# Side-chain preferences of a minibinder for an RNase P protein

The target is the protein component of ribonuclease P from Ignavibacterium: MKLFSLSKYERIKEKKNIQLLIQDGSSVFSSKNSLKAIYLIQDSNEPGVKIAVGISRKAGKAVWRNKLKRIIRDAYRLNKNPLVKSAQQKNKQVLILFTSYSYNEQNNKKLHFNEIAEEVKSLLNKIEKRILGKSKGNQQSIR

The starting design is a minibinder of 81 residues: MSELIEEVLEKIEELLERYGEKNIELIDMEDSVFIEIEPPVSKELLEEIIKVLKDYGVSFTVVYNENGEIAYIMFWDPEDN

Predicted complex (target, then binder):
């Protein structure tokens, strides 16, 4: 069924795109440093956002890691619209790899969706600012 | 995750534990594994990791940093696209 498979078209499927993201991407950290994203912004005639999620095996057991991956994907879907819209308006394709940073099973045995979602949202906001290309210095004197 | 990839992961994790290596992380993705390497790391360990990848016949690629050091290795089951 296509309704529950929309996330497949939002996923980075090609190994070459993951390689490019790792080789050329930039890093950004969530507000509390629980999560990290590596992202790449490129001009594209098919603008939009594609994501991957990878969790360090040191972060926890497989069941815990798989649940965290699912929560991150769900948090992305809930919060993606401003970023997707900005990417489309600027004719950019954005590749994002979400990963854990300080967040692990030892410190967070129970996974709390709202906390993780705020961290994902902070990453998306930071990436969106990079699409817009704005810095305080270069815009403050020209408005 | 395929049985092949799980066997390779077990071998690499054994190597990491034997060397006491703290600067290598194995990042589990949906259909591939990403090895993140933060230098300095033993050249012998990296060679053993690559030998495991070759011996098991997985597809892999190596990414180098600006200093010519291995920074990332990604591997996957060649029968999984």
């Amino acid at each position: 069924m296509k309704l529950f498979s929309l996330s497949k078209y939002e996923r980075i499927k090609e190994k070459k795109n993951i390689q490019l993201l790792i080789q050329d991407g930039s890093s950004v950290f969530s507000s509390k440093n629980s999560l990290k994203a590596i992202y790449l912004i490129q001009d594209s005639n098919e603008p939009g956002v594609k994501i991957a999620v990878g969790i360090s095996r040191k972060a926890g057991k497989a069941v815990w890691r798989n649940k965290l991956k699912r929560i991150i994907r769900d948090a992305y879907r809930l919060n993606k619209n401003p970023l997707v819209k900005s990417a489309q308006q600027k004719n950019k394709q954005v590749l994002i790899l979400f990963t854990s940073y300080s967040y692990n099973e030892q410190n967070n045995k129970k996974l709390h969706f709202n906390e993780i979602a705020e961290e994902v949202k902070s990453l998306l906001n930071k990436i969106e600012k990079r699409i817009l290309g704005k810095s305080k210095g270069n815009q403050q004197s020209i408005r | 995750m395929s049985e092949l990839i799980e066997e390779v992961l077990e071998k690499i994790e054994e190597l990491l534990e034997r060397y006491g290596e703290k600067n290598i992380e194995l990042i589990d993705m949906e259909d591939s594994v990403f090895i993140e390497i933060e230098p300095p790391v033993s050249k012998e360990l990296l060679e053993e990791i690559i030998k495991v990848l070759k011996d098991y016949g997985v597809s892999f690629t190596v990414v180098y940093n600006e200093n010519g050091e291995i920074a990332y290795i990604m591997f996957w089951d060649p029968e999984d696209n």

The binder's first strand pairs with the target backbone at I55 and R57, and the following loop lies among target residues R11, K15 and K69. The binder's sheet covers a target helix bearing I18, Q19 and I22. All structures and outcomes here are computed predictions, not measurements. Each step makes substitutions in the parent, the best design so far, and only an improvement is carried forward.

## The sheet face and the edge strand

Step 1, Y72F+M74I, alters the fourth strand, where Y72 rests on target I22 and M74 on target K15, I18 and Q19. The variant's predicted binding parallels the parent's. F72 still meets I22, suggesting that the hydroxyl is dispensable, while I74 touches I18 and I22.

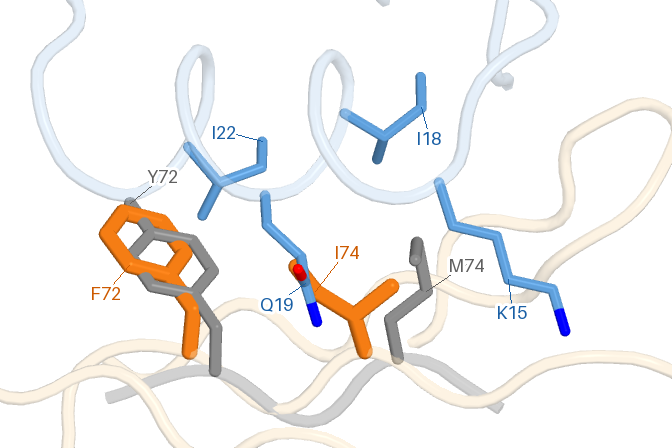
Y72F+M74I beside target K15, I18, Q19 and I22, with old side chains gray, new ones orange and target residues blue. In every panel, a dashed line is a polar contact in that particular model; the description keeps to bonds found in a majority of the models.

Step 2 is L26Q+S32Y. Strand residue L26 meets target R57 through both backbone and side chain, and loop residue S32 grazes target K15. With this pair, modelled binding weakens. Q26 preserves the R57 contacts and Y32 reaches target K13, K15 and I18, but binder D31 and E36 lose their salt bridges, perhaps displaced as the tyrosine settles in.

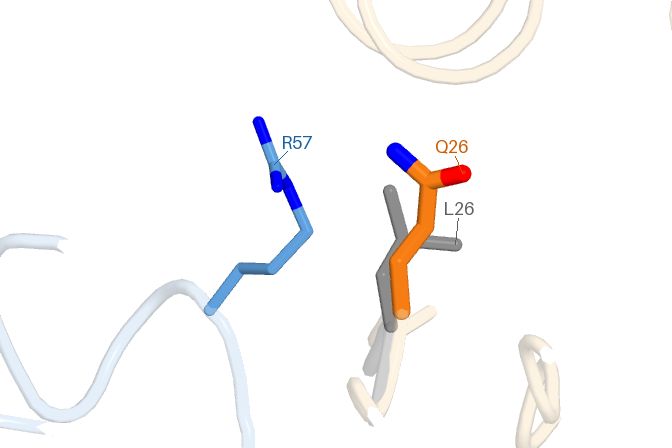
L26Q beside target R57.

In step 3, L9M+E25A replaces a helix leucine lying against target R57 and a strand glutamate hydrogen-bonded to target S56. In silico, affinity is on par with the parent's. M9 maintains the packing, and the hydrogen bond that alanine cannot make appears to matter little.

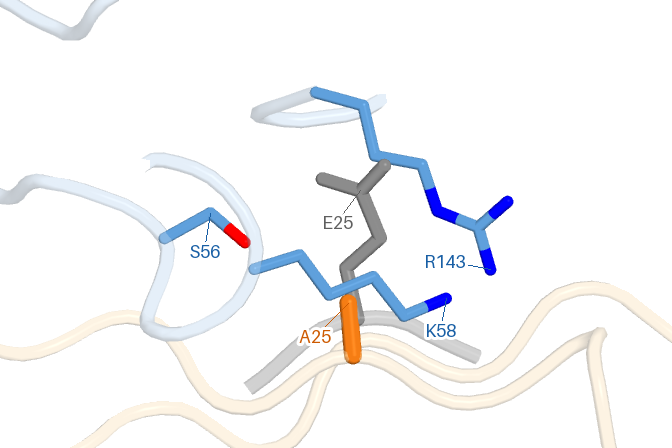
E25A near target S56 and K58.

Step 4, L9E+E21Y, changes the same leucine and a loop glutamate that brushes target K58. Afterwards, the binder is expected to bind as before. E9 forms a salt bridge with target R57, while Y21 finds no lasting partner. Binder E13 already pairs with that arginine, so another acid may add little.

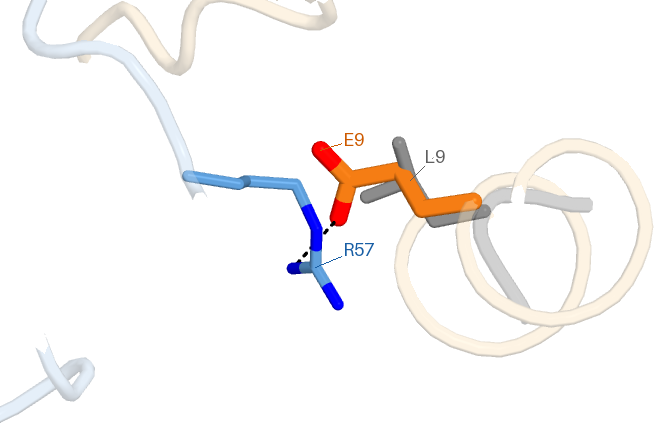
L9E beside target R57.

## The acidic loop and its neighbours

Step 5, E30Q+M74W, replaces the loop's salt-bridge partner for target R11 and the methionine on the target helix. Introducing the pair leaves predicted affinity essentially unchanged. Q30 hydrogen-bonds to target R73 and W74 covers target K15 and I18, so position 30 seems able to do without a charge.

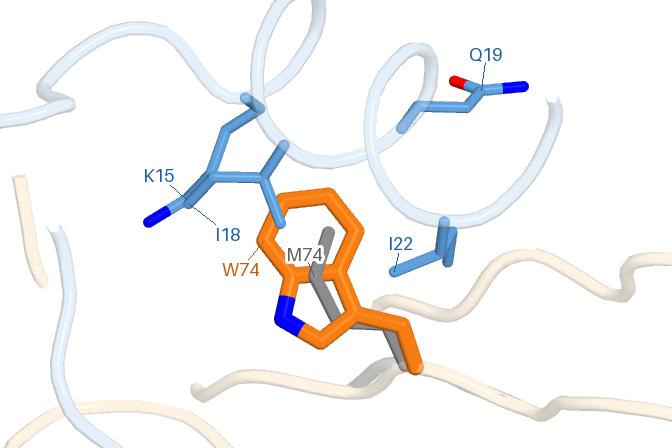
M74W against target K15, I18, Q19 and I22.

Step 6, D28T+D31I, removes two acids: D28 pairs with target R65 and K69, and D31 with target K15. The variant underperforms the parent in predicted binding. T28 retains the backbone hydrogen bonds and I31 leans on target R11, but neutral contacts probably repay the lost salt bridges poorly on so basic a surface.

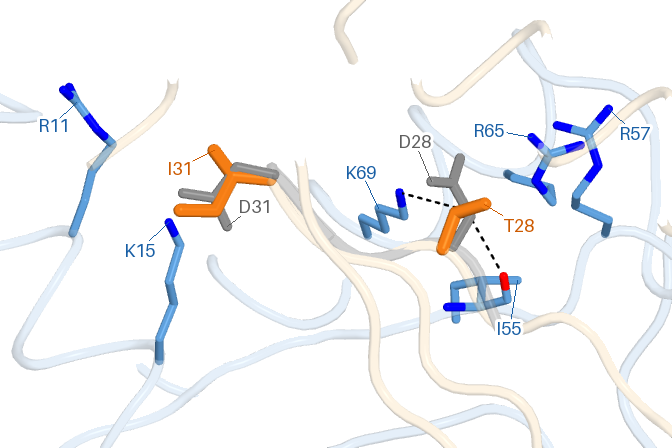
D28T+D31I among target R11, K15, I55, R65 and K69.

In step 7, E30Y+E36W puts aromatic rings in place of glutamates paired with target R11 and K36, respectively. With these substitutions, computed binding weakens sharply. Y30 lies against target R73, W36 meets target I22, and the binder shifts, drawing its I27 off target I55 and S56. Either the added bulk or the lost charges could be responsible.

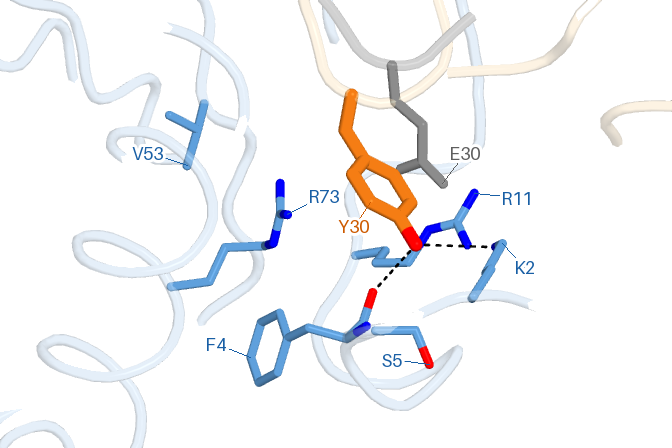
E30Y near target R11, V53 and R73.

Step 8 is I24W+D31I. The backbone of I24 hydrogen-bonds to target K58, and D31 pairs with target K15. In silico, affinity declines relative to the parent. W24 adds packing on K58 and I31 nestles against target K13, E14, K15 and I18, yet binder D28 loses its bonds to target I55 and R65. The new packing may come at the expense of strand pairing.

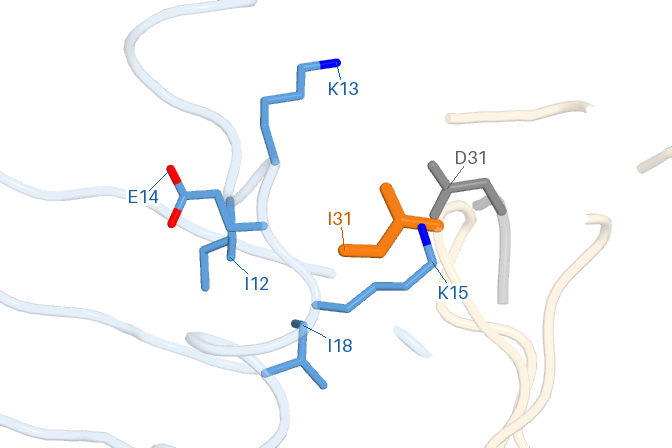
D31I beside target K13, E14, K15 and I18.

Step 9, L26V+T61R, changes the leucine on target R57 and a third-strand threonine on target Q19. After the change, the model suggests much the same binding. Both new residues keep those partners, and valine, well suited to strands, preserves the backbone bond to R57.

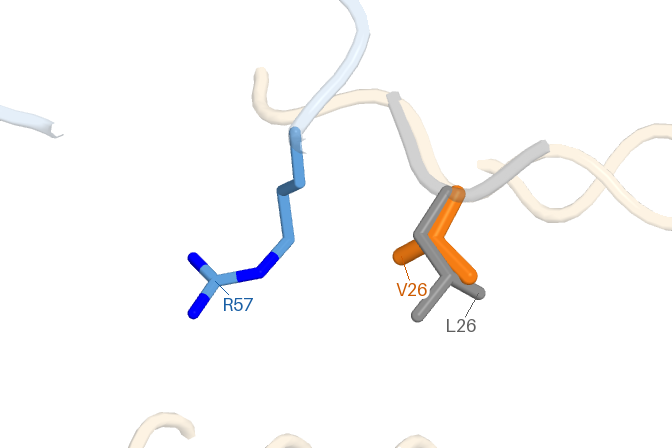
L26V beside target R57.

In step 10, E13Q+D28Y neutralises the helix acid paired with target R57 and the strand acid paired with target R65 and K69. Introducing them lowers predicted affinity. Q13 scarcely reaches R57, and although Y28 hydrogen-bonds to R57 and lies along both arginines, this apparently fails to replace the salt bridges.

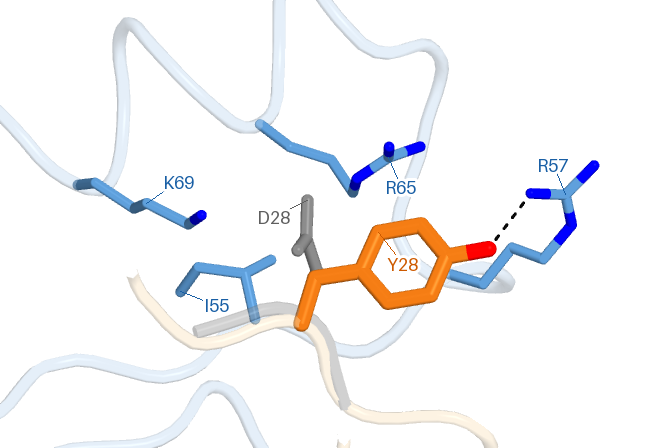
D28Y among target I55, R57, R65 and K69.

Step 11 is M29Y+N81D. Loop residue M29 sits against target I18 and L97, whereas terminal N81 only skims target K13 and K15. Predicted binding falls far below the parent's. No reliable arrangement of the complex emerges, so contacts cannot explain the loss, though a rigid ring may not fit where flexible methionine does.

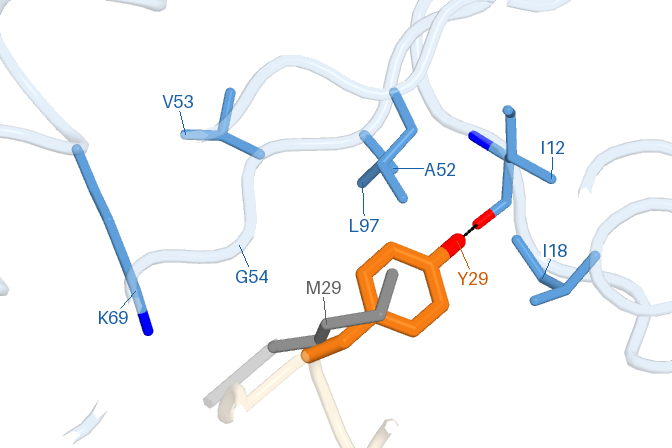
M29Y with target I18, A52, G54 and L97.

Step 12, L26D+M74N, makes polar both the leucine on target R57 and the methionine on target K15, I18 and Q19. With the pair, modelled binding weakens greatly, and again the binder cannot be placed with confidence. Aspartate and asparagine are poor strand formers and offer little nonpolar surface, which may harm both sheet and interface.

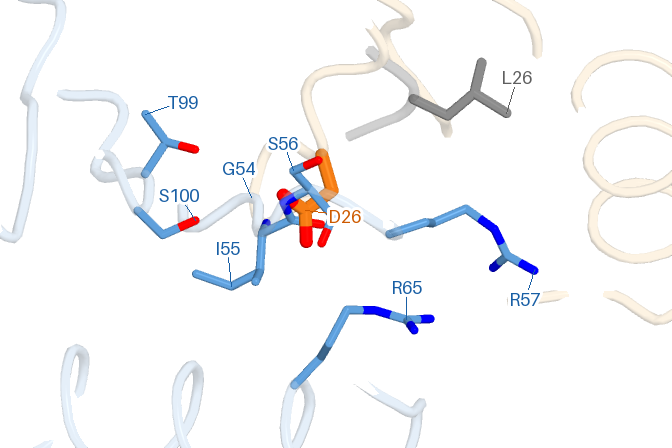
L26D, overlaid on the parent's pose, near target I55, S56 and R57.

In step 13, E30M+D31F replaces the loop acids paired with target R11 and K15. Computed affinity drops below the parent's. Both new residues make backbone hydrogen bonds to target E14, and F31 rests on target E10 and R11. Both salt bridges are gone, and the decline shared by every variant lacking D31 suggests that this acid matters.

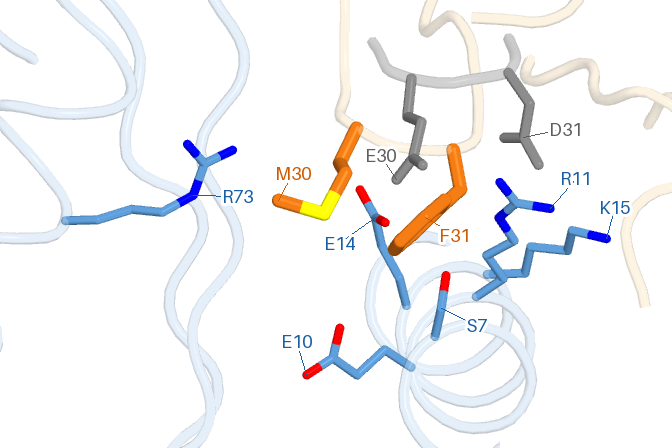
E30M+D31F near target E10, R11, E14 and K15.

## Where the loop and sheet meet the target helices

Step 14, E30D+M74F, shortens the acid paired with target R11 and replaces the methionine on target K15, I18 and Q19. After these substitutions, the binder is predicted to bind more tightly, and it becomes the parent. D30 forms salt bridges with target R11, K69 and R73, while F74 keeps methionine's partners and adds target I22. Better charge pairing and broader packing are both plausible causes.

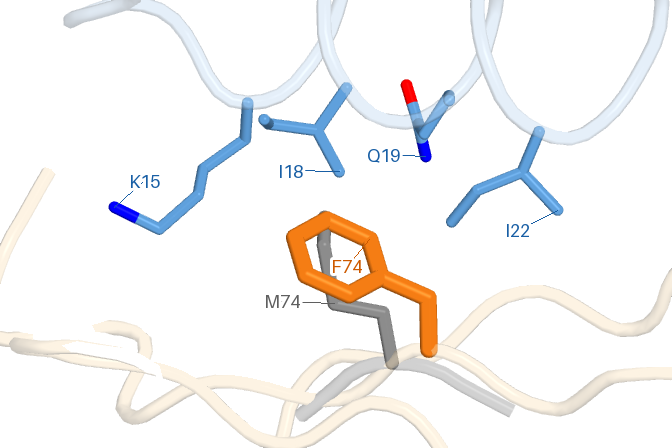
M74F against target K15, I18, Q19 and I22.

Step 15, I27L+D30W, alters that aspartate, with its three basic partners, and the isoleucine lying along target G54, I55 and S56. Introducing the pair greatly lowers predicted affinity. L27 keeps the same neighbours, whereas W30 trades the salt bridges for packing on target V53 and R73. Tryptophan is thus the likelier cause, echoing tyrosine in step 7.

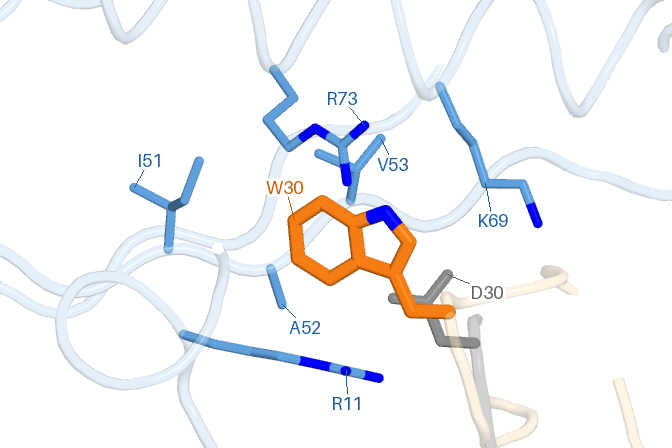
D30W among target R11, V53, K69 and R73.

Step 16 is D28L+F34L. In the parent, D28 pairs with target R65 and K69, and second-strand F34 touches target I22, I38 and L97. The variant far outperforms the parent in predicted binding and replaces it. L28 keeps the backbone bonds and lies against target R57, while L34 touches only I22. Binder Y72 now reaches target I38, and binder I27 reaches target T99. The smaller residue at 34 may let the sheet seat better, although neither substitution is tested alone.

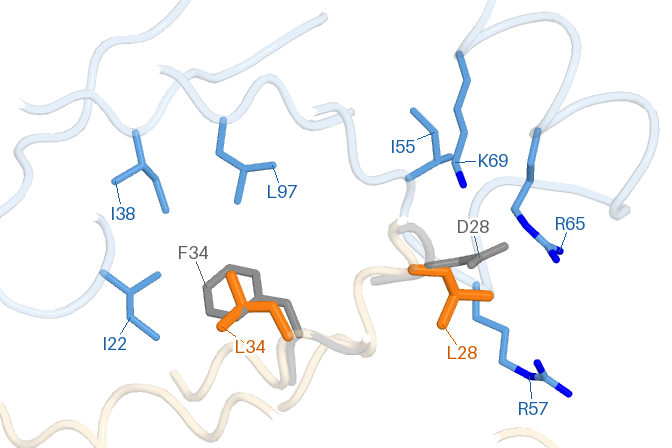
D28L+F34L with target I22, I38, R57, R65, K69 and L97.

In step 17, E6G+F74V removes a helix glutamate now paired with target R57 and the ring spanning target K15, I18, Q19 and I22. With these changes, predicted binding weakens. G6 has no stable contact and V74 only grazes I18. Valine is probably too short to cover this surface, and glycine may also loosen the binder's helix.

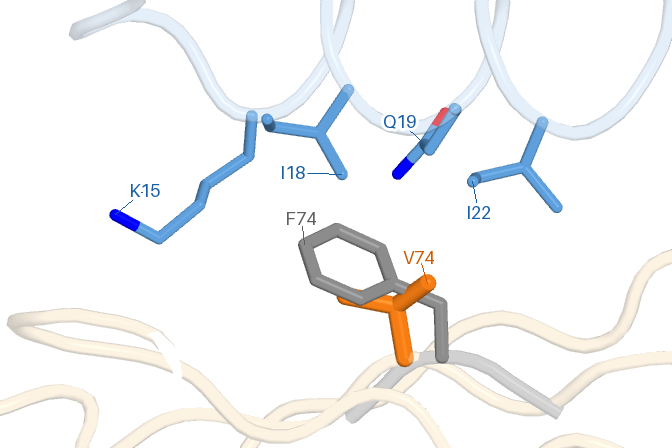
F74V facing target K15, I18, Q19 and I22.

Step 18, L28D+T61V, returns the leucine on target R57 to aspartate and changes the threonine on target Q19. In silico, affinity is comparable to the parent's. D28 regains its salt bridges with target R65 and K69, and V61 still meets Q19. Charge pairing and packing may be similarly useful at position 28.

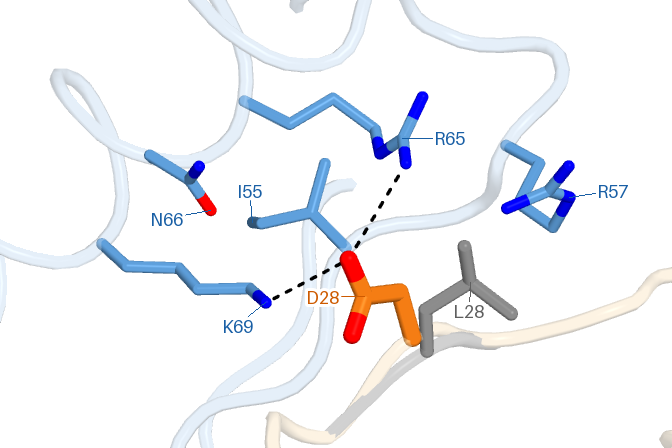
L28D among target I55, R57, R65 and K69.

Step 19, L28D+D30G, combines the same reversal with removal of the acid that now pairs with target K69 and R73. Afterwards, the binder is expected to bind about as tightly. D28 again engages target R65 and K69, possibly compensating for G30, which hardly touches the target. That both reversals are tolerated points, indirectly, to F34L as the main contributor in step 16.

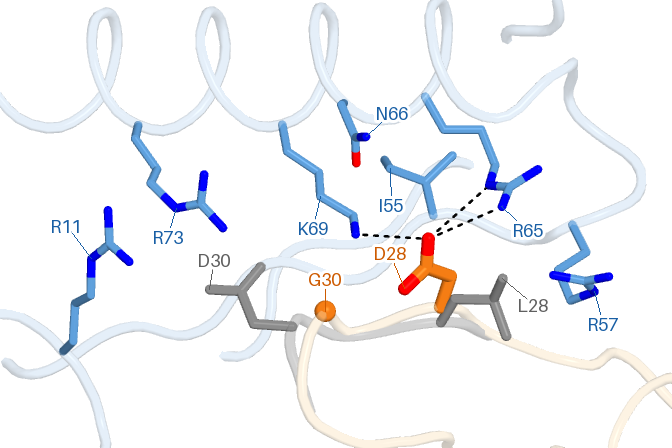
L28D+D30G near target R11, R65, K69 and R73.

## The interface as a whole

The best design comes from step 16, carries D28L+E30D+F34L+M74F, and ranks far above the start in predicted binding: MSELIEEVLEKIEELLERYGEKNIELILMDDSVLIEIEPPVSKELLEEIIKVLKDYGVSFTVVYNENGEIAYIFFWDPEDN

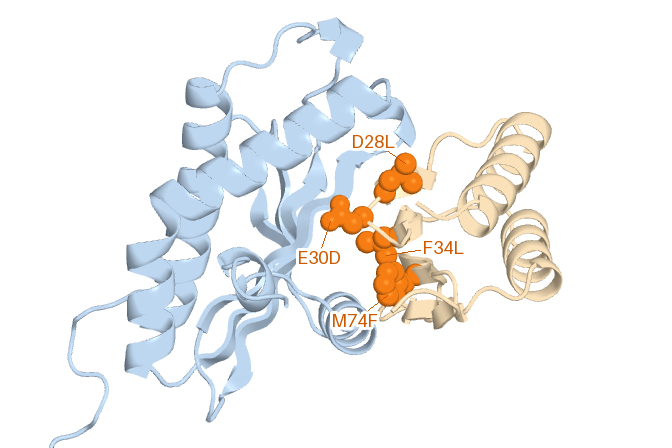
The final complex, with the target pale blue, the binder pale orange and side chains that differ from the start as orange spheres.

The predictions favor a binder whose positions 26 and 28 pair through the backbone with target R57 and I55. Leucine or valine serves at 26, and leucine or aspartate at 28. Against the target's I18 and I22, they favor nonpolar side chains of matched size: methionine at 29, leucine at 34, an aromatic ring at 72 and phenylalanine at 74. Around this core, they favor acids facing the target's basic residues, with binder D31 at K15, D30 near K69 and R73, and E6 and E13 at R57.

Because substitutions come in pairs, individual liabilities remain inferences. The predictions argue most strongly against large rings at binder positions 29, 30 and 36 and against short polar residues at 26 and 74 together. They also disfavor hydrophobic replacements for D31 and a residue at 74 too small to cover the target helix.